Antibody Fv mutants against a lactose-specific IIa component

The target was the lactose-specific IIa component of the PTS system from Bacillota.

Target sequence: MICFQIISSSGAAKSSYIEAMRYARKFDFEKAEELIEEGKKEYLKAHEAHSELIYKETNGEKIDFSLILMHAEDQLMAADNFRLICEENISILKLVKDLK

Starting Fv, numbered sequentially along each chain: VH: QVQLVQSGAEVKKPGSSVKVSCKASGYTFTDYFIEWVRQAPGQGLEWMGIILTSRGLADYNQRFKGRVTITADESTSTAYMELSSLRSEDTAVYYCARGARPSTLIPALWGQGTLVTVSS VL: DIVMTQTPLSLSVTPGQPASISCRSSQSLLDSFGYNYLHWYLQKPGQSPQLLIYEADKRFSGVPDRFSGSGSGTDFTLKISRVEAEDVGVYYCMQDDWDSVTFGQGTKLEIK

Predicted structure:
Amino acid sequence: MICFQIISSSGAAKSSYIEAMRYARKFDFEKAEELIEEGKKEYLKAHEAHSELIYKETNGEKIDFSLILMHAEDQLMAADNFRLICEENISILKLVKDLK
Amino acid sequence: QVQLVQSGAEVKKPGSSVKVSCKASGYTFTDYFIEWVRQAPGQGLEWMGIILTSRGLADYNQRFKGRVTITADESTSTAYMELSSLRSEDTAVYYCARGARPSTLIPALWGQGTLVTVSS
Amino acid sequence: DIVMTQTPLSLSVTPGQPASISCRSSQSLLDSFGYNYLHWYLQKPGQSPQLLIYEADKRFSGVPDRFSGSGSGTDFTLKISRVEAEDVGVYYCMQDDWDSVTFGQGTKLEIK
Repeated sequence: MICFQIISSSGAAKSSYIEAMRYARKFDFEKAEELIEEGKKEYLKAHEAHSELIYKETNGEKIDFSLILMHAEDQLMAADNFRLICEENISILKLVKDLK
Repeated sequence: QVQLVQSGAEVKKPGSSVKVSCKASGYTFTDYFIEWVRQAPGQGLEWMGIILTSRGLADYNQRFKGRVTITADESTSTAYMELSSLRSEDTAVYYCARGARPSTLIPALWGQGTLVTVSS
Repeated sequence: DIVMTQTPLSLSVTPGQPASISCRSSQSLLDSFGYNYLHWYLQKPGQSPQLLIYEADKRFSGVPDRFSGSGSGTDFTLKISRVEAEDVGVYYCMQDDWDSVTFGQGTKLEIK
């Protein structure tokens, strides 16, 4: 279940960042920033769930390799990459609005 | 319409297997987890497991691990739950469910249920 | 596994009167962000379960505002401010923390 929690919260973060870019294309930067902050909160939930795996391993529990664990790690990294892309796209859109 | 439609009731003998289907319609199947929950007659709800439909990766309640297999067929938008080595205690209604939004874990939309009766 | 204990197991209520159902978990369901992994379901006679409350106190879409959830950590309460005939059924609490998913044993609500 913990890997499913990581995937769920990572997906929610990614969805918020995508929606933020949609509002930024309309030059609604206030709504875009609000959605970025929501995405960051969801990312932290995913990171917290991931930290629980580290805690279990550090306390002597065996964390077996699995495809779902690898997928969860990939989704966590992908969510943070979407944040970076979202922030850069918004910066570019602010420049675009200033040129109009 | 968003729907989860399950296969019909089954009567099985002890020691056999049952495979219940859950056909999704009205949404993008691979955006949602599918979970399975059962309910013995006059009893409460028991969570069986979950599948990530986009990757075919499942996790199970340890009480069923070794007897339950959850799979998904993306081409037909159908999830399956197979329970092997059936016992009379496995007589129950079996439900599939998905979350309210993509990638959410809290079951919100439920199938109609499938009665599986195990009797000698 | 986290054990979920509901009280009462059965409740008979006059229409229009309030009802209260308690759920206690064997471990805290509160995360570091203030979210509780506790949810409430109603199963009406002959029907599939339906989600009422998620994350302890958030009403699911379409659920009447006479239903409310409260509590945190290990102790949670579902309240119905004015019971109606359509509220008959069995109420379940559910937890879905990071390790497991478990339901309470259920509380049967009847009209009297």

All structures were models, and the effects on binding were computed from them rather than measured.

The first mutant changed heavy-chain Thr104 to Ser in CDR-H3, where the threonine only grazed target Ser8. It ranked higher than the starting design and became the reference, the design on which further mutations were made. The serine stayed just as marginal, but neighbouring heavy-chain Ser103 now packed against target Ser8, so losing the methyl group may have helped the loop settle.

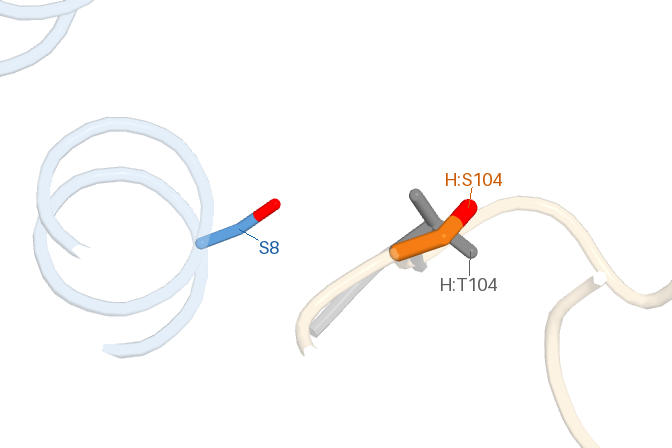
Heavy-chain Thr104 to Ser beside target Ser8, with the old side chain gray, the new one orange and the target blue. Here and below, any dashes link polar atoms that lie close in one sampled model; the discussion ignores those that don't recur across predictions.

Light-chain Phe33 to Trp enlarged a CDR-L1 ring that lay against target Leu44 and Lys45. The ranking barely moved, and the reference stood. Tryptophan packed on Leu44 and hydrogen-bonded to its backbone but gave up Lys45, possibly an even trade.

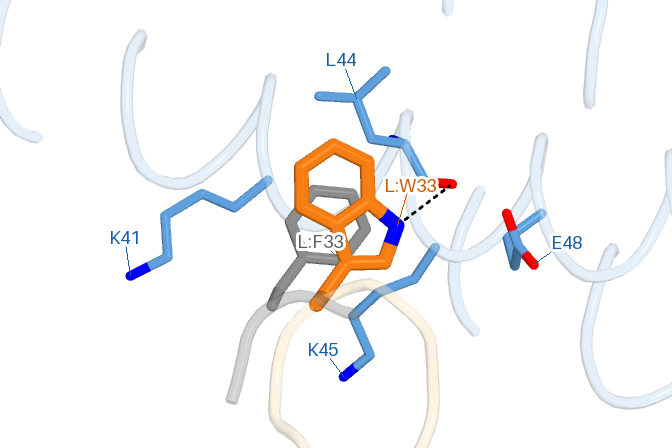
Light-chain Phe33 to Trp, with target Lys41, Leu44, Lys45 and Glu48.

In CDR-L3, light-chain Val101 to Phe replaced a residue that just reached target Met1. The mutation was predicted to be tolerated but was not kept. The ring packed against Met1, as did heavy-chain Ile50 and Asp59, while the loss of a salt bridge between light-chain Asp99 and target Lys56 may have offset this.

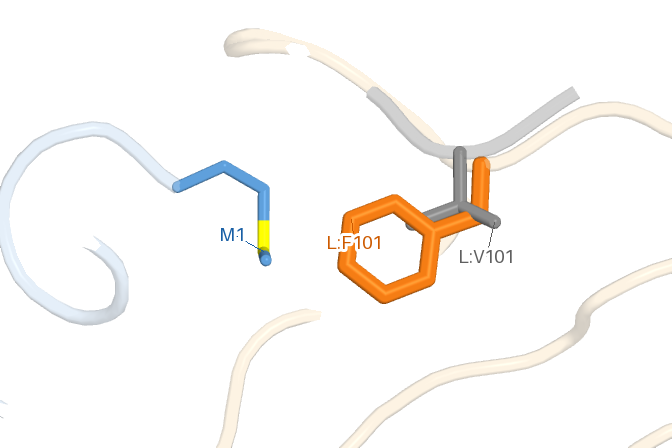
Light-chain Val101 to Phe, with target Met1.

Heavy-chain Leu57 to Arg put a charge where CDR-H2 rested on target Leu67 and Ile68. This mutant ranked lower. Arginine kept both contacts and heavy-chain Leu52 also reached Ile68, so the likely cost was holding a charged group against a nonpolar patch.

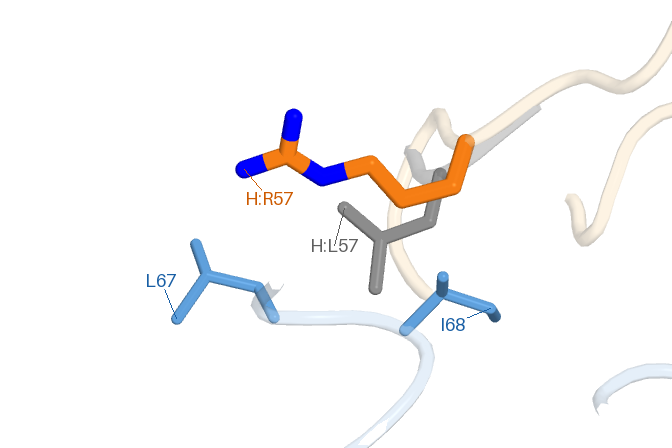
Heavy-chain Leu57 to Arg, with target Leu67 and Ile68.

Heavy-chain Leu105 to Asp altered a CDR-H3 residue seated against target Phe4, Gln5 and Ser8. It was predicted to be severely damaging. No reliable binding arrangement emerged, leaving the new contacts unknown, but a short carboxylate would plausibly lose hydrophobic packing and be costly to strip of water.

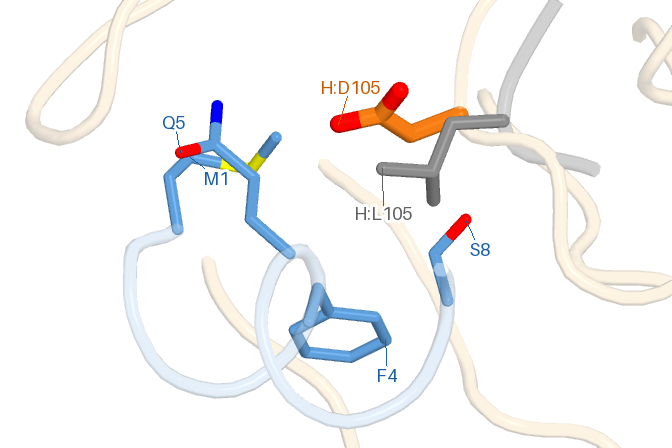
Heavy-chain Leu105 to Asp, with target Met1, Phe4, Gln5 and Ser8.

Light-chain Trp98 to Met removed a CDR-L3 ring that leaned on target Glu52 in the reference. Affinity was expected to stay about the same, and tryptophan was retained. Methionine touched target Ala49 and made a backbone-to-backbone hydrogen bond with target Ile2, both also seen with tryptophan in the starting design. Such a bond needs no particular side chain, which may explain the tolerance.

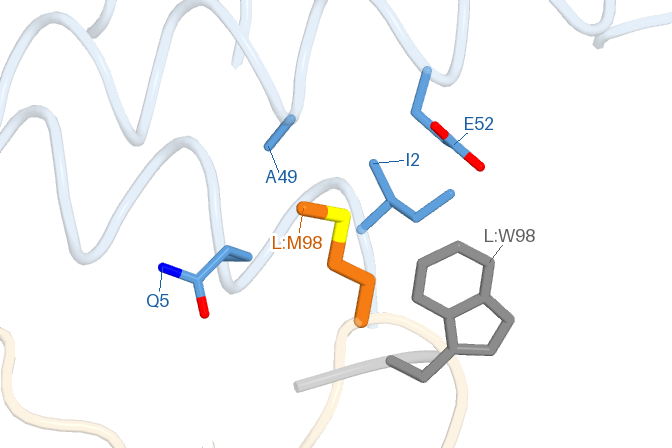
Light-chain Trp98 to Met, with target Ile2, Gln5, Ala49 and Glu52.

Heavy-chain Arg101 to Met removed a charge from a CDR-H3 position with no persistent target contact. The mutant ranked level with the reference and was set aside. Methionine did not engage the target either, suggesting that the charge mattered little.

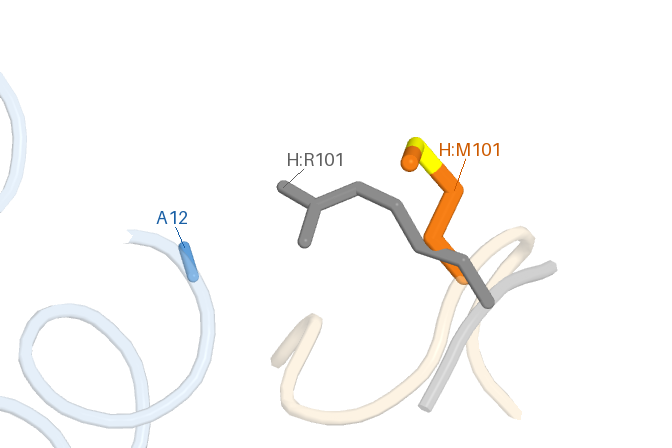
Heavy-chain Arg101 to Met, with target Ala12.

Heavy-chain Arg101 to Tyr placed a ring at the same unengaged position. Neither gain nor loss was predicted, so arginine stayed. Tyrosine also found no lasting partner, consistent with a side chain outside the working interface.

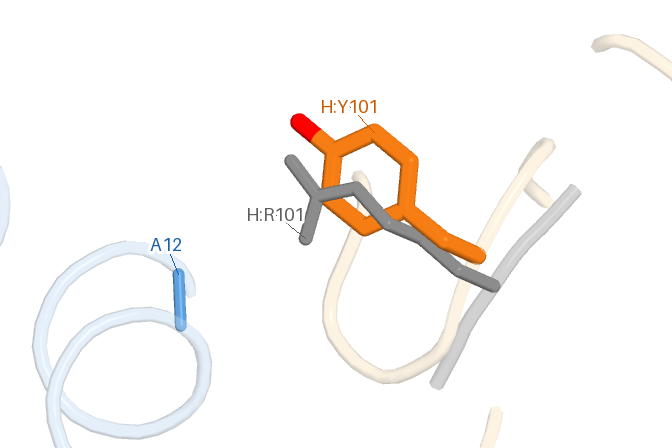
Heavy-chain Arg101 to Tyr, with target Ala12.

Light-chain Phe33 to Thr exchanged the ring on target Leu44 and Lys45 for a small, polar, branched side chain. The result was a predicted gain, and this mutant became the reference. Threonine packed on the same residues, so the contacts did not explain the improvement. Together with the neutral tryptophan mutant, it suggested that aromatic bulk was unnecessary here.

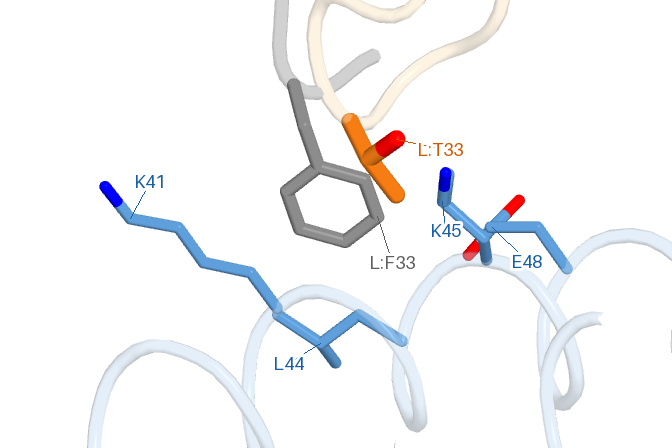
Light-chain Phe33 to Thr, with target Lys41, Leu44, Lys45 and Glu48.

In CDR-H2, heavy-chain Leu52 to Asp changed a residue in contact with target Phe4 and His71. The mutation was expected to reduce affinity. Aspartate still met Phe4 and hydrogen-bonded to His71, but heavy-chain Phe33 and Ser103 lost their packing on target Ser8. The new bond probably could not repay the partial burial of a charge.

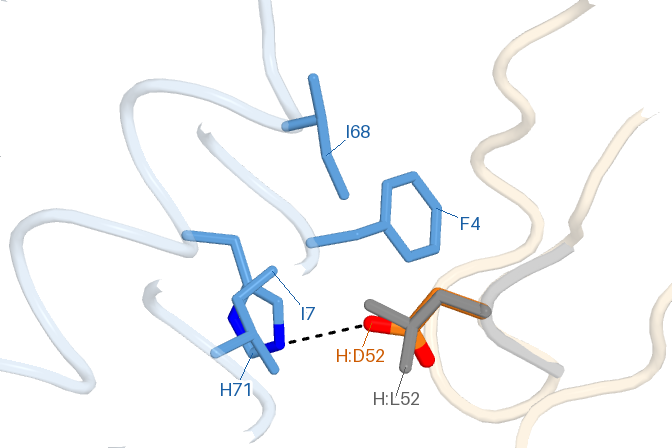
Heavy-chain Leu52 to Asp, with target Phe4, Ile7, Ile68 and His71.

Heavy-chain Leu105 to Trp brought a larger hydrophobic group to the site on target Phe4, Gln5 and Ser8. It ranked far lower, and the complex could not be modelled with confidence. Crowding was a plausible cause. With aspartate also strongly disfavored, the site appeared to select for both size and nonpolar character.

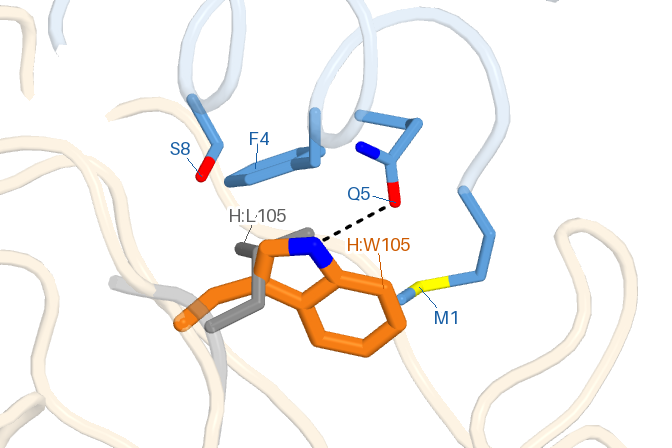
Heavy-chain Leu105 to Trp, with target Met1, Phe4, Gln5 and Ser8.

Light-chain Asp97 to Leu replaced a CDR-L3 acid that had no stable partner on the target. It was predicted to be tolerated, leaving the reference unchanged. Leucine likewise made no lasting contact, which probably accounted for the indifference, although light-chain Asp31 now touched target Glu48.

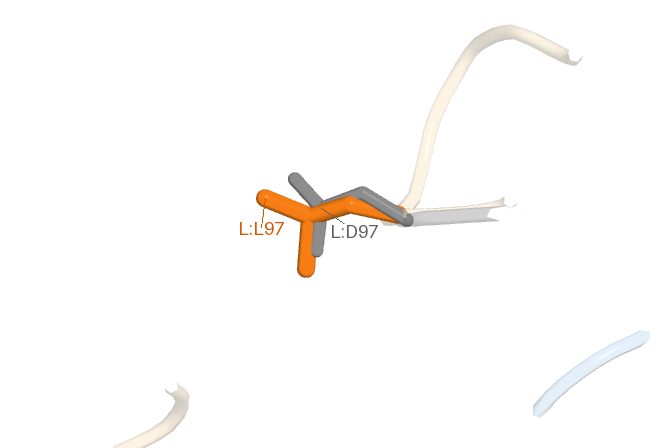
Light-chain Asp97 to Leu, with no target residue near enough to be shown.

Light-chain Ser32 to Lys altered a CDR-L1 residue that hydrogen-bonded to target Glu48. The mutant ranked about equally and was not carried forward. Lysine lay against Glu48 without that bond or a salt bridge, so packing and general charge attraction may simply have made up for the lost bond.

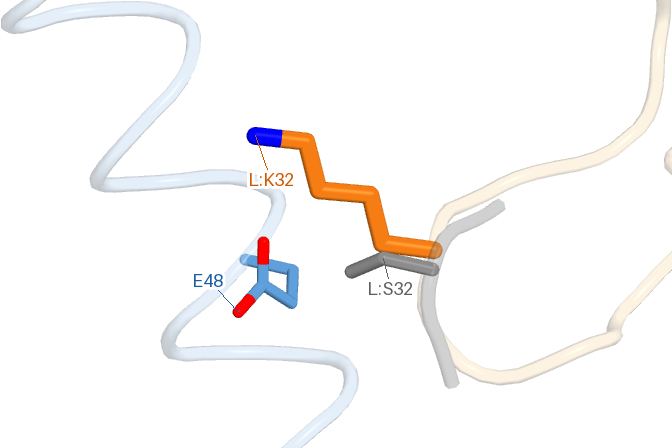
Light-chain Ser32 to Lys, with target Glu48.

Heavy-chain Ser103 to Thr added a methyl group to a CDR-H3 residue that packed on target Ser8 and Gly11 and hydrogen-bonded to Ser8 through its own backbone. Predicted affinity was essentially unchanged, and serine remained. Threonine lost the packing on Ser8 but preserved the Gly11 contact and the backbone bond, which was apparently enough.

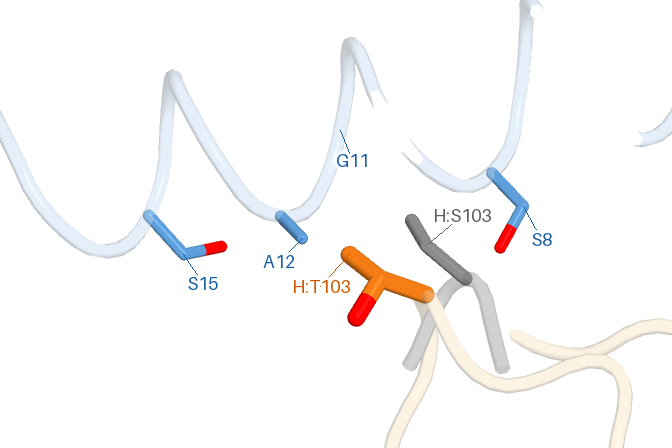
Heavy-chain Ser103 to Thr, with target Ser8, Gly11, Ala12 and Ser15.

Heavy-chain Phe33 to Val shortened a CDR-H1 side chain that spanned target Phe4, Ile7 and Ser8. A large predicted loss followed. Valine scarcely reached Phe4, and packing also disappeared between heavy-chain Leu52 and target His71, heavy-chain Ser103 and target Ser8, and light-chain Tyr35 and target Lys45. New contacts from heavy-chain Ile50 to target Met1 and from heavy-chain Leu52 to target Ile7 did not compensate. The ring seemed to help seat the whole interface.

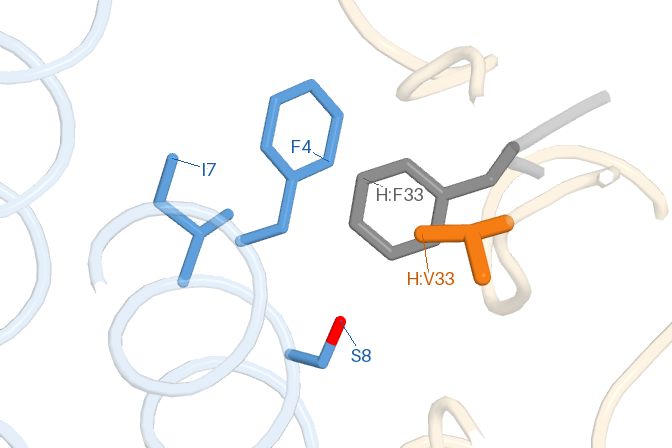
Heavy-chain Phe33 to Val, with target Phe4, Ile7 and Ser8.

Heavy-chain Leu52 to His put a polar ring where leucine met target Phe4 and His71. It was predicted to be damaging. Histidine nevertheless kept both contacts, added target Ile7 and hydrogen-bonded to His71, so the contacts alone did not account for the loss. As with aspartate, burying polar atoms may have cost more than the bond returned.

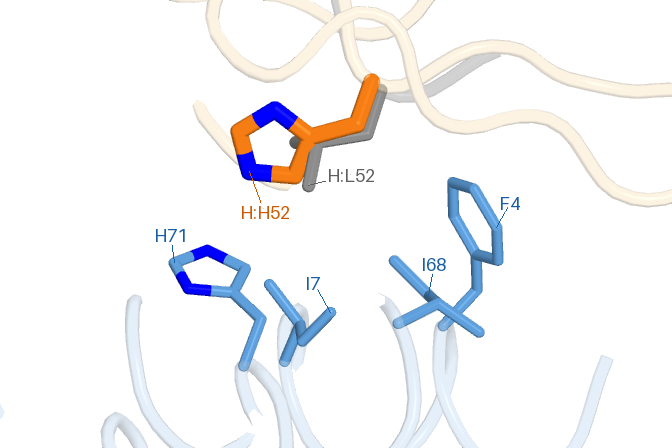
Heavy-chain Leu52 to His, with target Phe4, Ile7, Ile68 and His71.

Light-chain Asp31 to Arg reversed the charge of a CDR-L1 residue that only brushed target Lys45. The mutation was predicted to be advantageous and was adopted. Arginine packed against target Glu48, and light-chain Ser32 added a backbone hydrogen bond to that glutamate, although the salt bridge from light-chain Asp99 to target Lys56 was lost. A positive group probably suited the surroundings of Glu48 better than another acid did.

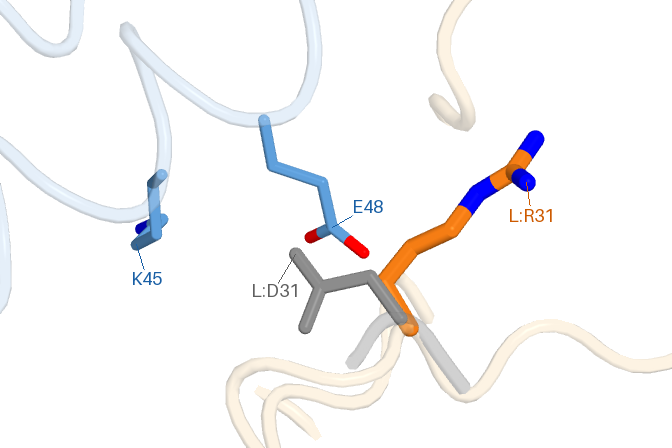
Light-chain Asp31 to Arg, with target Lys45 and Glu48.

The best design overall combined heavy-chain Thr104 to Ser with light-chain Phe33 to Thr and Asp31 to Arg. It ranked far higher than the starting design, and its interface was predicted with moderate confidence.

Final sequence: VH: QVQLVQSGAEVKKPGSSVKVSCKASGYTFTDYFIEWVRQAPGQGLEWMGIILTSRGLADYNQRFKGRVTITADESTSTAYMELSSLRSEDTAVYYCARGARPSSLIPALWGQGTLVTVSS VL: DIVMTQTPLSLSVTPGQPASISCRSSQSLLRSTGYNYLHWYLQKPGQSPQLLIYEADKRFSGVPDRFSGSGSGTDFTLKISRVEAEDVGVYYCMQDDWDSVTFGQGTKLEIK

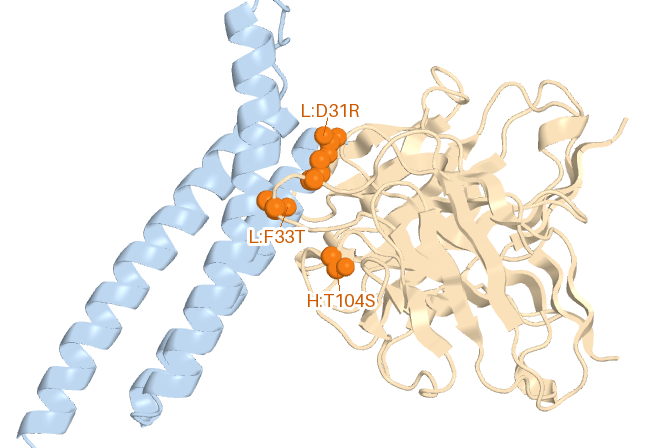
The final complex, with the target pale blue, the binder pale orange and the side chains that differ from the start as orange spheres.

The predictions favored a nonpolar core around target Phe4, with a large ring at heavy-chain position 33 and leucines at heavy-chain positions 52 and 105, flanked by heavy-chain Leu57 on target Leu67 and Ile68. Modelled hydrogen bonds surrounded this core, from heavy-chain Arg55, Asp59 and Ser103 to target His71, Met1 and Ser8, respectively, and from the backbones of light-chain Asp96 and Trp98 to target Gln5 and Ile2.

The predicted gains lay at the edges: a small serine at heavy-chain position 104, threonine rather than a ring at light-chain position 33, and arginine at light-chain position 31 beside target Glu48. The predictions argued against shrinking heavy-chain Phe33, placing polar groups at heavy-chain position 52, charging heavy-chain positions 57 or 105, or adding bulk at the latter. Extra contacts or hydrogen bonds did not by themselves raise a design's rank.